Designing a helical binder for ribosome-binding factor A

The site on ribosome-binding factor A from an Acidobacteriota bacterium posed a problem of mixed chemistry. Proline, alanine and leucine lay among arginines and acidic residues, on a surface built from helices, strands and loops. A binder had to cover the nonpolar groups without stranding polar ones away from water. All structures and binding effects described here were computed, and none was measured.

Target sequence: MSQRTQRIGDLLRAELSTLVQREMRDPRVALATISEVEVTADLRYARVRVSALGEEPRRLETIAALENARGFLRRELAHRLDLRVTPELRFELDRGPEHSQHISDLLATLGTSEEAEGEGDEE

Starting binder, 89 residues: MSEEERREMIEYYRDLVRFMRQHGMDEAARARERVLERAEAGEASIEELKRNLERFLRRLDFKDPRIREILSQVTQNMINMLEQAIEEQ

Folding the sequences together gives this model.
Amino acid sequence: MSQRTQRIGDLLRAELSTLVQREMRDPRVALATISEVEVTADLRYARVRVSALGEEPRRLETIAALENARGFLRRELAHRLDLRVTPELRFELDRGPEHSQHISDLLATLGTSEEAEGEGDEE
Amino acid sequence: MSEEERREMIEYYRDLVRFMRQHGMDEAARARERVLERAEAGEASIEELKRNLERFLRRLDFKDPRIREILSQVTQNMINMLEQAIEEQ
């Protein structure tokens, strides 16, 4: 990763955090933080990792809210950072510390096709 | 604030409380649960919900800096949304 793409990623993270905190009125982002932003080498795409509290359905709603606001956020980033070309935003969940590498490492050790949550059959 | 928006904020409050308990912050969680119960009964205002979160944020001290950062940002987000709702009344 070049110094330029890393610097742009850091700037995007800082401004996205501000925009989510101060400019989005959608309550589905209330439990969200921007963990990391990685920009592709050609500067066309930004992978935005989002930490979101709550159960998986709520966390997916948070992602949906950010995806719905993608155009607004991209325009605001372009304006605030005075960028000639602003990367397209791709949002994905950062699984958080309690859902993060420990769970992924355990699943990888066990072969991972098994659903860890075994579904409750309460139909 | 509409009834639907209020219910959503209560659900987010509950998710924040769950996160606190997952990290052993039982006293902070209990303090939020008390105001949450009153809010569910229609007995707590959105101003009271906001003040409760502000007290938590002021006293926030947690050894894991990543968890502290998440708690700080999420709590501030909820405060901001409640503040906007208060201003619109």
């Amino acid at each position: 990763m070049s110094q330029r793409t890393q610097r742009i990623g850091d700037l995007l993270r800082a401004e996205l955090s501000t925009l989510v905190q101060r400019e989005m009125r959608d309550p589905r982002v209330a439990l969200a933080t921007i963990s990391e932003v990685e920009v592709t080498a050609d500067l066309r795409y930004a992978r935005v990792r989002v930490s979101a509290l709550g159960e998986e359905p709520r966390r997916l709603e948070t992602i949906a809210a950010l995806e719905n606001a993608r155009g607004f956020l991209r325009r605001e980033l372009a304006h605030r950072l005075d960028l000639r070309v602003t990367p397209e935003l791709r949002f994905e969940l950062d699984r958080g510390p309690e859902h993060s590498q420990h769970i992924s490492d355990l699943l990888a050790t066990l072969g991972t096709s098994e659903e860890a949550e075994g579904e409750g059959d309460e139909e | 604030m509409s009834e639907e928006e209020r219910r959503e904020m209560i659900e987010y409050y509950r998710d924040l409380v769950r996160f606190m308990r997952q990290h052993g912050m039982d006293e902070a969680a209990r303090a939020r649960e008390r105001v949450l119960e009153r809010a569910e009964a229609g007995e707590a205002s959105i101003e009271e919900l906001k003040r409760n979160l502000e007290r938590f944020l002021r006293r926030l001290d947690f050894k894991d800096p990543r968890i502290r950062e998440i708690l700080s940002q999420v709590t501030q987000n909820m405060i901001n949304m409640l503040e906007q709702a208060i201003e619109e009344q």

The starting design met the target mainly through its first and fourth helices. Each trial was built on the best design so far, called the reference, and judged against it.

Trial 1 made S72→R + Q84→H in binder helix 4. S72 had no lasting contact, and Q84 only grazed target R22 and R25. The pair was a predicted improvement and became the reference. H84 lay against target R25, while R72 found no partner. The pose shifted, giving binder N77 a hydrogen bond to the backbone of target A30 and costing binder R66 its salt bridge to target D94. A flat ring suits an arginine neighbor, so histidine was the likelier contributor, though it was not tested alone.

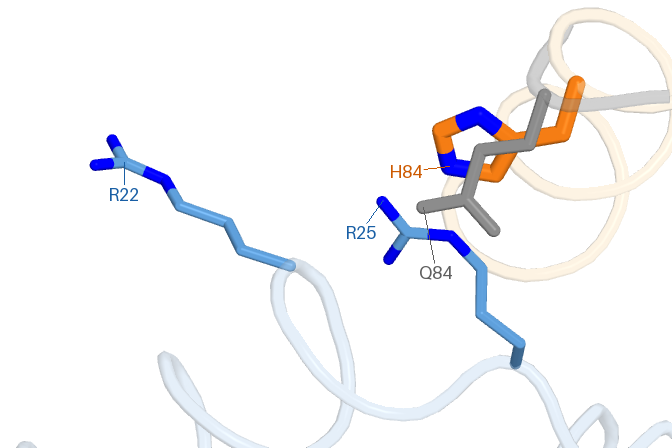
Q84→H beside target R22 and R25, with the old side chain gray, the new one orange and target residues blue. The close-ups each come from a single predicted structure, whose polar contacts are dashed; the discussion ignores those that don't recur across predictions.

Trial 2 made D15→E + I70→M. D15, in helix 1, touched target G54 and formed a salt bridge with target R58, while I70, in helix 4, brushed target T33 and L53. The consequence was weaker predicted binding. E15 met target L31 but lost the salt bridge, and M70 spread over target S51, A52 and L53. In the shifted pose, binder M81 left target P27. The longer side chains may have gained their contacts at the expense of existing ones.

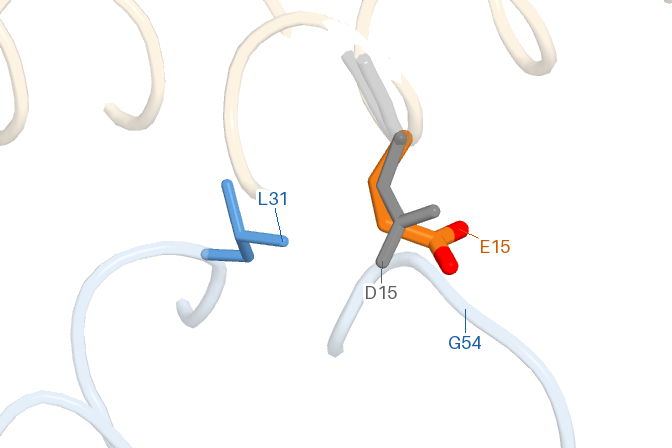
D15→E near target L31 and G54, with the old binder overlaid on the new pose.

Trial 3 made D15→E + H23→N in helix 1. D15 was paired with target R58 as before, and H23 skimmed target S100. All told, the variant was predicted to bind about as well as the reference, which stayed. E15 touched target L31 and G54, again without the salt bridge, and N23 remained marginal. Binder Y12 gained a hydrogen bond to the backbone of target P27, which may have offset the loss.

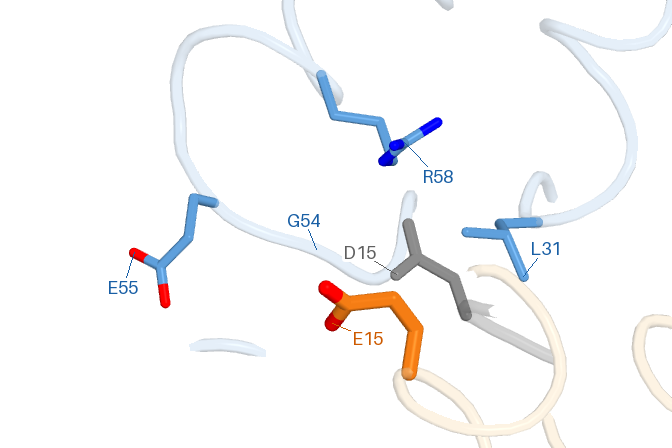
D15→E among target L31, G54, E55 and R58.

Trial 4 made R18→F in helix 1, where the arginine sat close to the like charge of target R58. The model showed a regression from the reference. F18 found no steady partner, and as the pose moved, binder M81 lost target V29 and binder H84 lost target R25. Removing an apparent repulsion was not enough, perhaps because it left a nonpolar ring with nothing to cover.

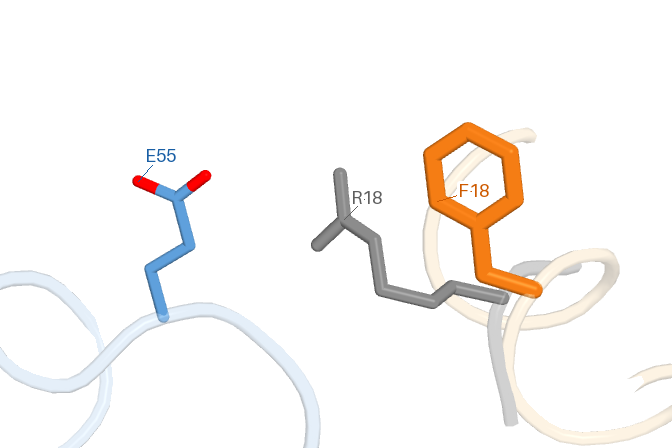
R18→F near target E55.

Trial 5 made V74→A + N77→L in helix 4. V74 rested on target L31 and L53, while N77 hydrogen-bonded to target Q21 and the backbone of target A30 and A32. Predicted binding weakened sharply, and no reliable pose emerged. Alanine offers less nonpolar surface than valine, and a leucine side chain cannot hydrogen-bond, so either mutation could have been responsible.

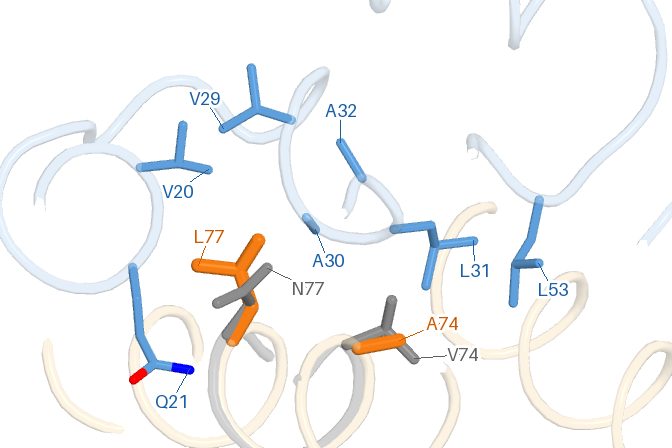
V74→A + N77→L overlaid on the earlier pose, near target Q21, A30, L31, A32 and L53.

Trial 6 made E11→Y + M81→V. E11, in helix 1, formed a salt bridge with target R58, and M81, in helix 4, covered target P27, V29 and A30. Overall, the variant was expected to bind more weakly. Y11 leaned on target R58, which binder Y12 no longer touched, and V81 only just reached target A30. Valine was probably too short for this patch.

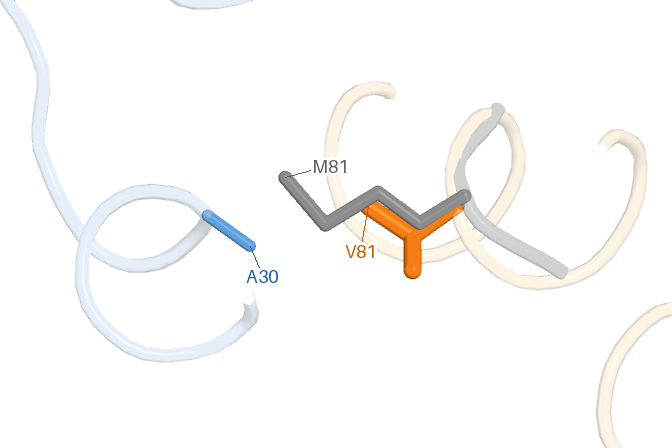
M81→V near target A30, with the old binder overlaid on the new pose.

Trial 7 made E11→Y + M81→I, again replacing the acid paired with target R58 and the methionine over target P27, V29 and A30. This was a computed improvement, and both mutations entered the reference. Y11 again lay against target R58, and I81 contacted target R25, P27 and A30. Binder M78 also reached target A30, and binder H84 bonded to the backbone of target R22. Only position 81 separated this variant from the previous one, so isoleucine's advantage over valine was clear, presumably through its extra reach. The tyrosine's own contribution remained unknown.

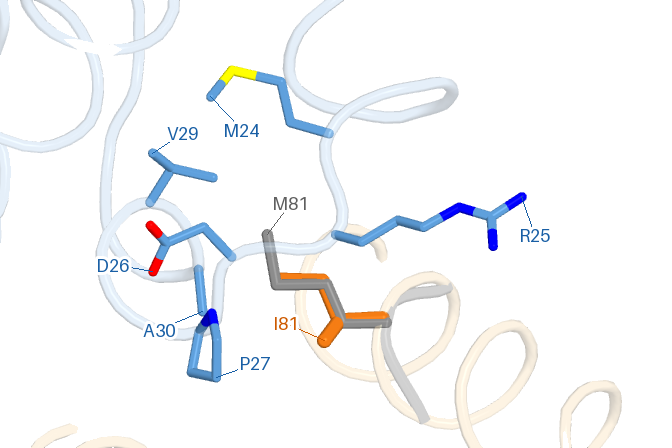
M81→I near target R25, P27, V29 and A30, with the old binder overlaid on the new pose.

Trial 8 made H23→L in helix 1, where the histidine now had no persistent contact. Predicted binding was essentially preserved, and the reference was kept. L23 grazed target L107, and binder D64 and I67 picked up target L110 and L106. These contacts near the target's C-terminal end apparently added little.

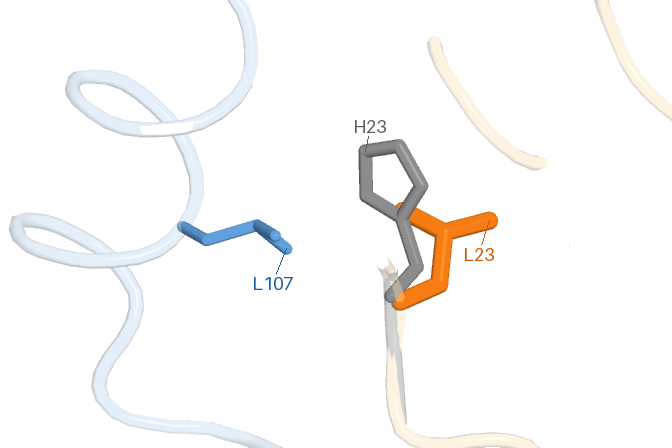
H23→L near target L107, with the old binder overlaid on the new pose.

Trial 9 made R55→Q in helix 3, where the arginine lightly touched target D121 and E123. The variant was predicted to bind much as before and was not adopted. Q55 made no lasting contact, suggesting that this glancing approach to the acidic tail had been worth little.

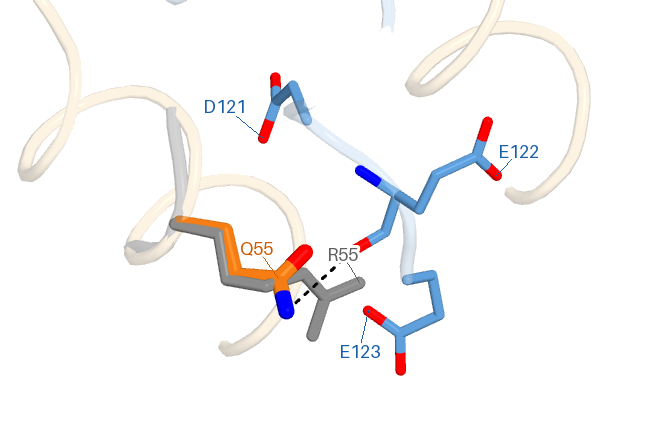
R55→Q near target D121, E122 and E123, with the old binder overlaid on the new pose.

Trial 10 made R59→H + I81→Y. R59, in helix 3, formed a salt bridge with target D121, and I81 sat on target R25, P27 and A30. The prediction was a large regression, with no dependable pose. Tyrosine may have been too bulky where isoleucine fitted, but replacing the bridging arginine could also have mattered.

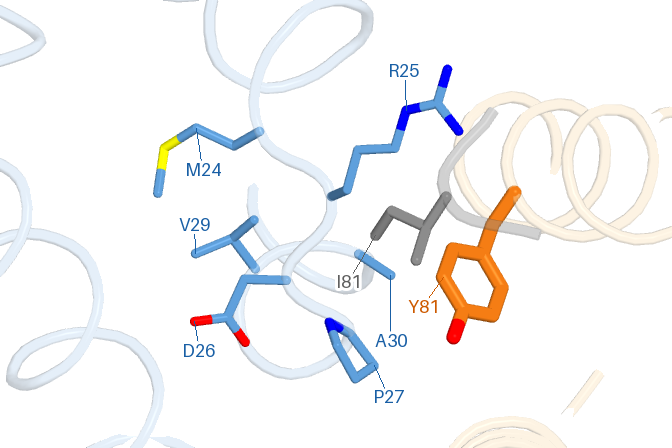
I81→Y near target R25, P27, V29 and A30.

Trial 11 made R32→A + R66→Y, in helices 2 and 4. Neither arginine held a steady contact with the target. The consequence was far weaker modelled binding, and the binder could not be placed with confidence. The contacts did not explain this, although an effect on the binder's own fold was possible.

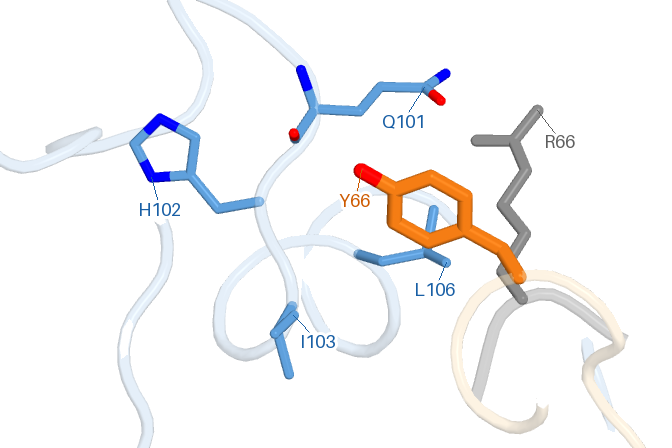
R66→Y overlaid on the earlier pose, near target Q101, H102, I103 and L106.

Trial 12 made R66→H + N77→M in helix 4. R66 had no regular partner, whereas N77 bonded to target Q21 and the backbone of target A30 and A32. This variant was predicted to bind much more weakly and yielded no trustworthy pose. Like leucine in trial 5, methionine lacks the amide needed for those bonds, which pointed to N77. However, R66 had also been replaced in trial 11, so the cause stayed ambiguous.

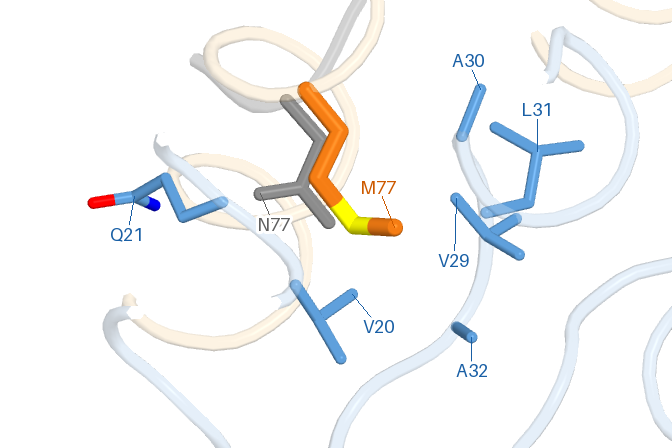
N77→M overlaid on the earlier pose, near target Q21, A30, L31 and A32.

Trial 13 made D26→E + I81→M. Binder D26, in helix 2, was clear of the target, and I81 contacted target R25, P27 and A30. The computed result fell short of the reference. E26 stayed unengaged, M81 lay across target D26, P27, V29 and A30, and binder M78 lost target A30. Compact, branched isoleucine may have seated the helix better than flexible methionine, although the accompanying mutation prevented a clean comparison.

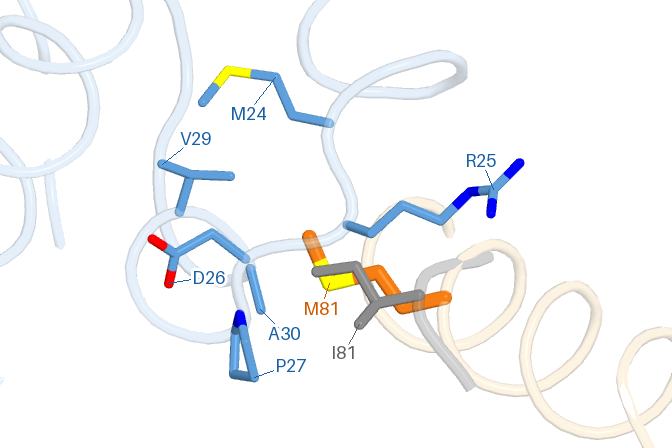
I81→M near target D26, P27, V29 and A30.

Trial 14 made N80→G in helix 4, where the asparagine hydrogen-bonded to the backbone of target Q21. Predicted binding strengthened, and the variant became the reference. G80 scarcely met target Q21, and binder N77 lost that residue too while keeping its backbone bonds. Binder V74 gained contact with target L53. Glycine usually destabilizes a helix, but removing this side chain may have let helix 4 settle more favorably on the nonpolar surface.

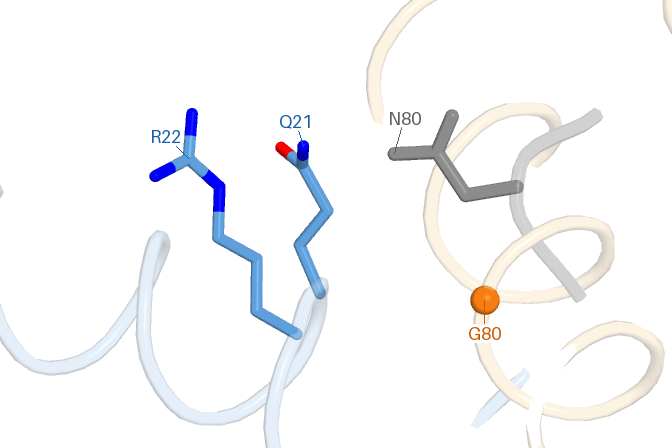
N80→G beside target Q21 and R22.

Trial 15 made E8→Y + D15→E in helix 1. E8 touched target P27 near the like charge of target D26, and D15 now only brushed target L31, G54 and R58. In all, the variant was expected to bind far more weakly. Y8 covered target D26, P27 and A30, and E15 met target L31, but binder M9 and Y12 both lost target P27. The new ring may have displaced its neighbors.

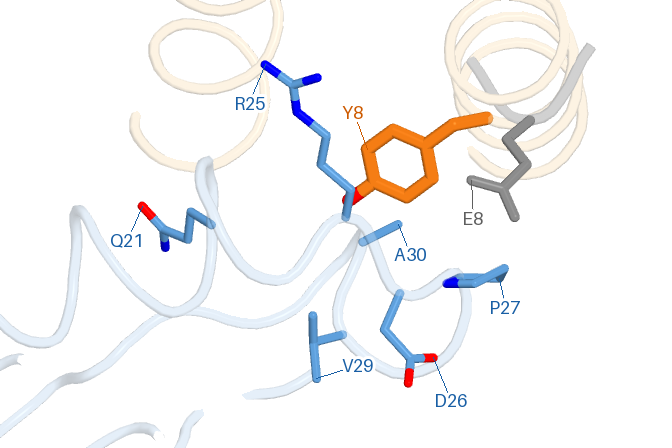
E8→Y near target D26, P27 and A30, with the old binder overlaid on the new pose.

Trial 16 made D15→E + D61→Y. D15 lay loosely by target L31, G54 and R58, and D61, in a binder loop, had no stable contact. The pair was a predicted step back. E15 touched target L31 and G54, while Y61 found nothing. Binder E8 gained a salt bridge to target R58, but binder M9 lost target P27 and binder Y12 lost target R28. Helix 1 seemed to have shifted unfavorably, though neither mutation could be singled out.

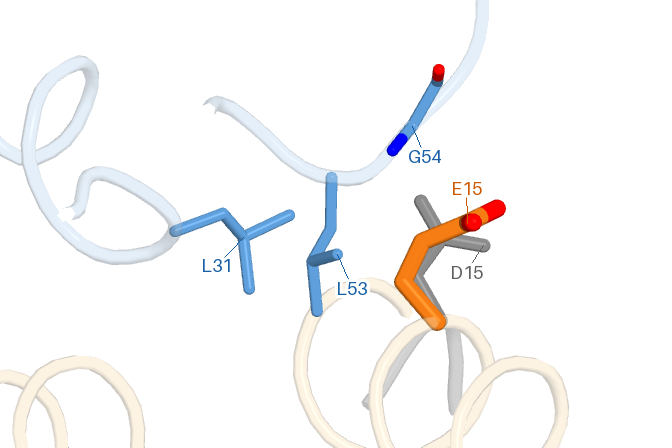
D15→E near target L31, L53 and G54, with the old binder overlaid on the new pose.

Trial 17 made E8→Y + L49→M. E8 sat on target P27 near target D26, and L49, in helix 3, made no steady contact. Modelled binding weakened greatly. Y8 lay against target P27 and R28, M49 stayed off the target, and binder I81 lost target R25. Tyrosine at position 8 was common to this trial and trial 15, suggesting that its bulk disturbed the fit around target P27.

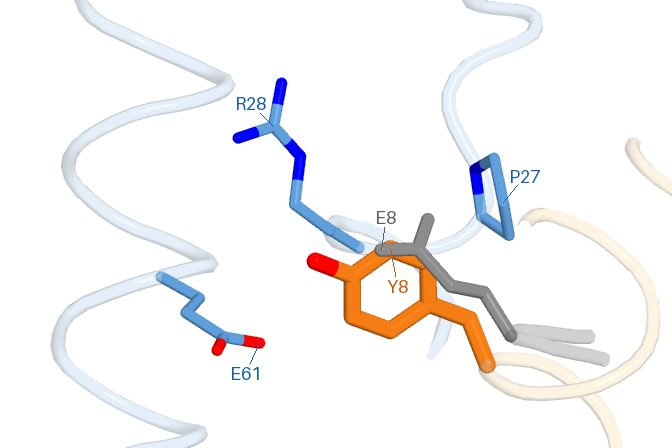
E8→Y near target P27, R28 and E61.

Trial 18 made Q22→E in helix 1, where the glutamine had no lasting contact. The variant was predicted to bind no differently, and the reference stood. The pose moved, but E22 also found no partner, so the added charge probably had little to act on.

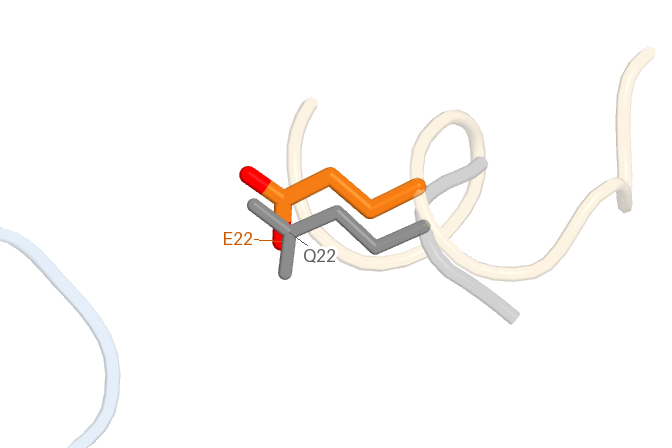
Q22→E, with no target residue close enough to be drawn.

The best design was the one from trial 14, carrying E11→Y + S72→R + N80→G + M81→I + Q84→H. It was predicted to bind far better than the start, with a confidently modelled interface.

Final binder: MSEEERREMIYYYRDLVRFMRQHGMDEAARARERVLERAEAGEASIEELKRNLERFLRRLDFKDPRIREILRQVTQNMIGILEHAIEEQ

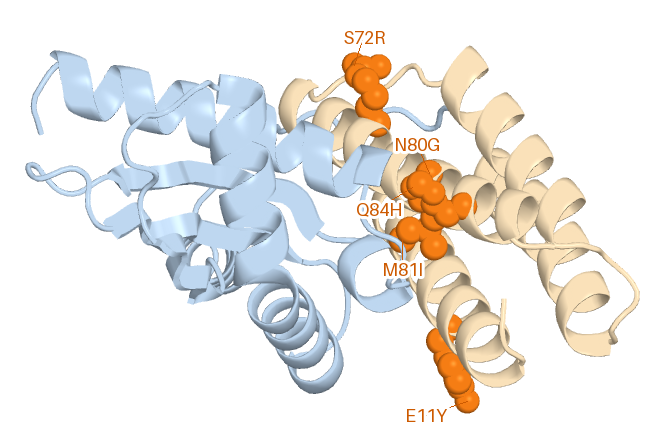
The whole final complex, with the target pale blue, the binder pale orange and side chains that differ from the start as orange spheres.

For this target, the predictions favored a helix 4 that combined nonpolar packing with backbone recognition. Binder V74 covered target L31 and L53, M78 met target A30, and the amide of N77 bonded to the backbone of target A30 and A32. Position 81 appeared to need a medium-sized nonpolar side chain, with isoleucine preferred, and position 80 did better with glycine than asparagine. Binder H84 and E88 engaged target R25 through packing and a salt bridge, respectively. On helix 1, the favored design placed Y11 and Y12 against target R58, M9 and Y12 on target P27, and F19 on target L53.

The predictions argued against phenylalanine at binder position 18 and valine at 81. On the weaker evidence of paired mutations, they also discouraged tyrosine at 8 or 81, nonpolar residues at 77, and shrinking V74 or replacing R66. Glutamate at 15 never appeared in an improved variant, and single changes at 22, 23 and 55 offered no predicted gain. Relieving an apparent charge repulsion or adding a contact was a poor guide on its own, and the fit of both helices around target P27, A30 and L31 seemed to matter more.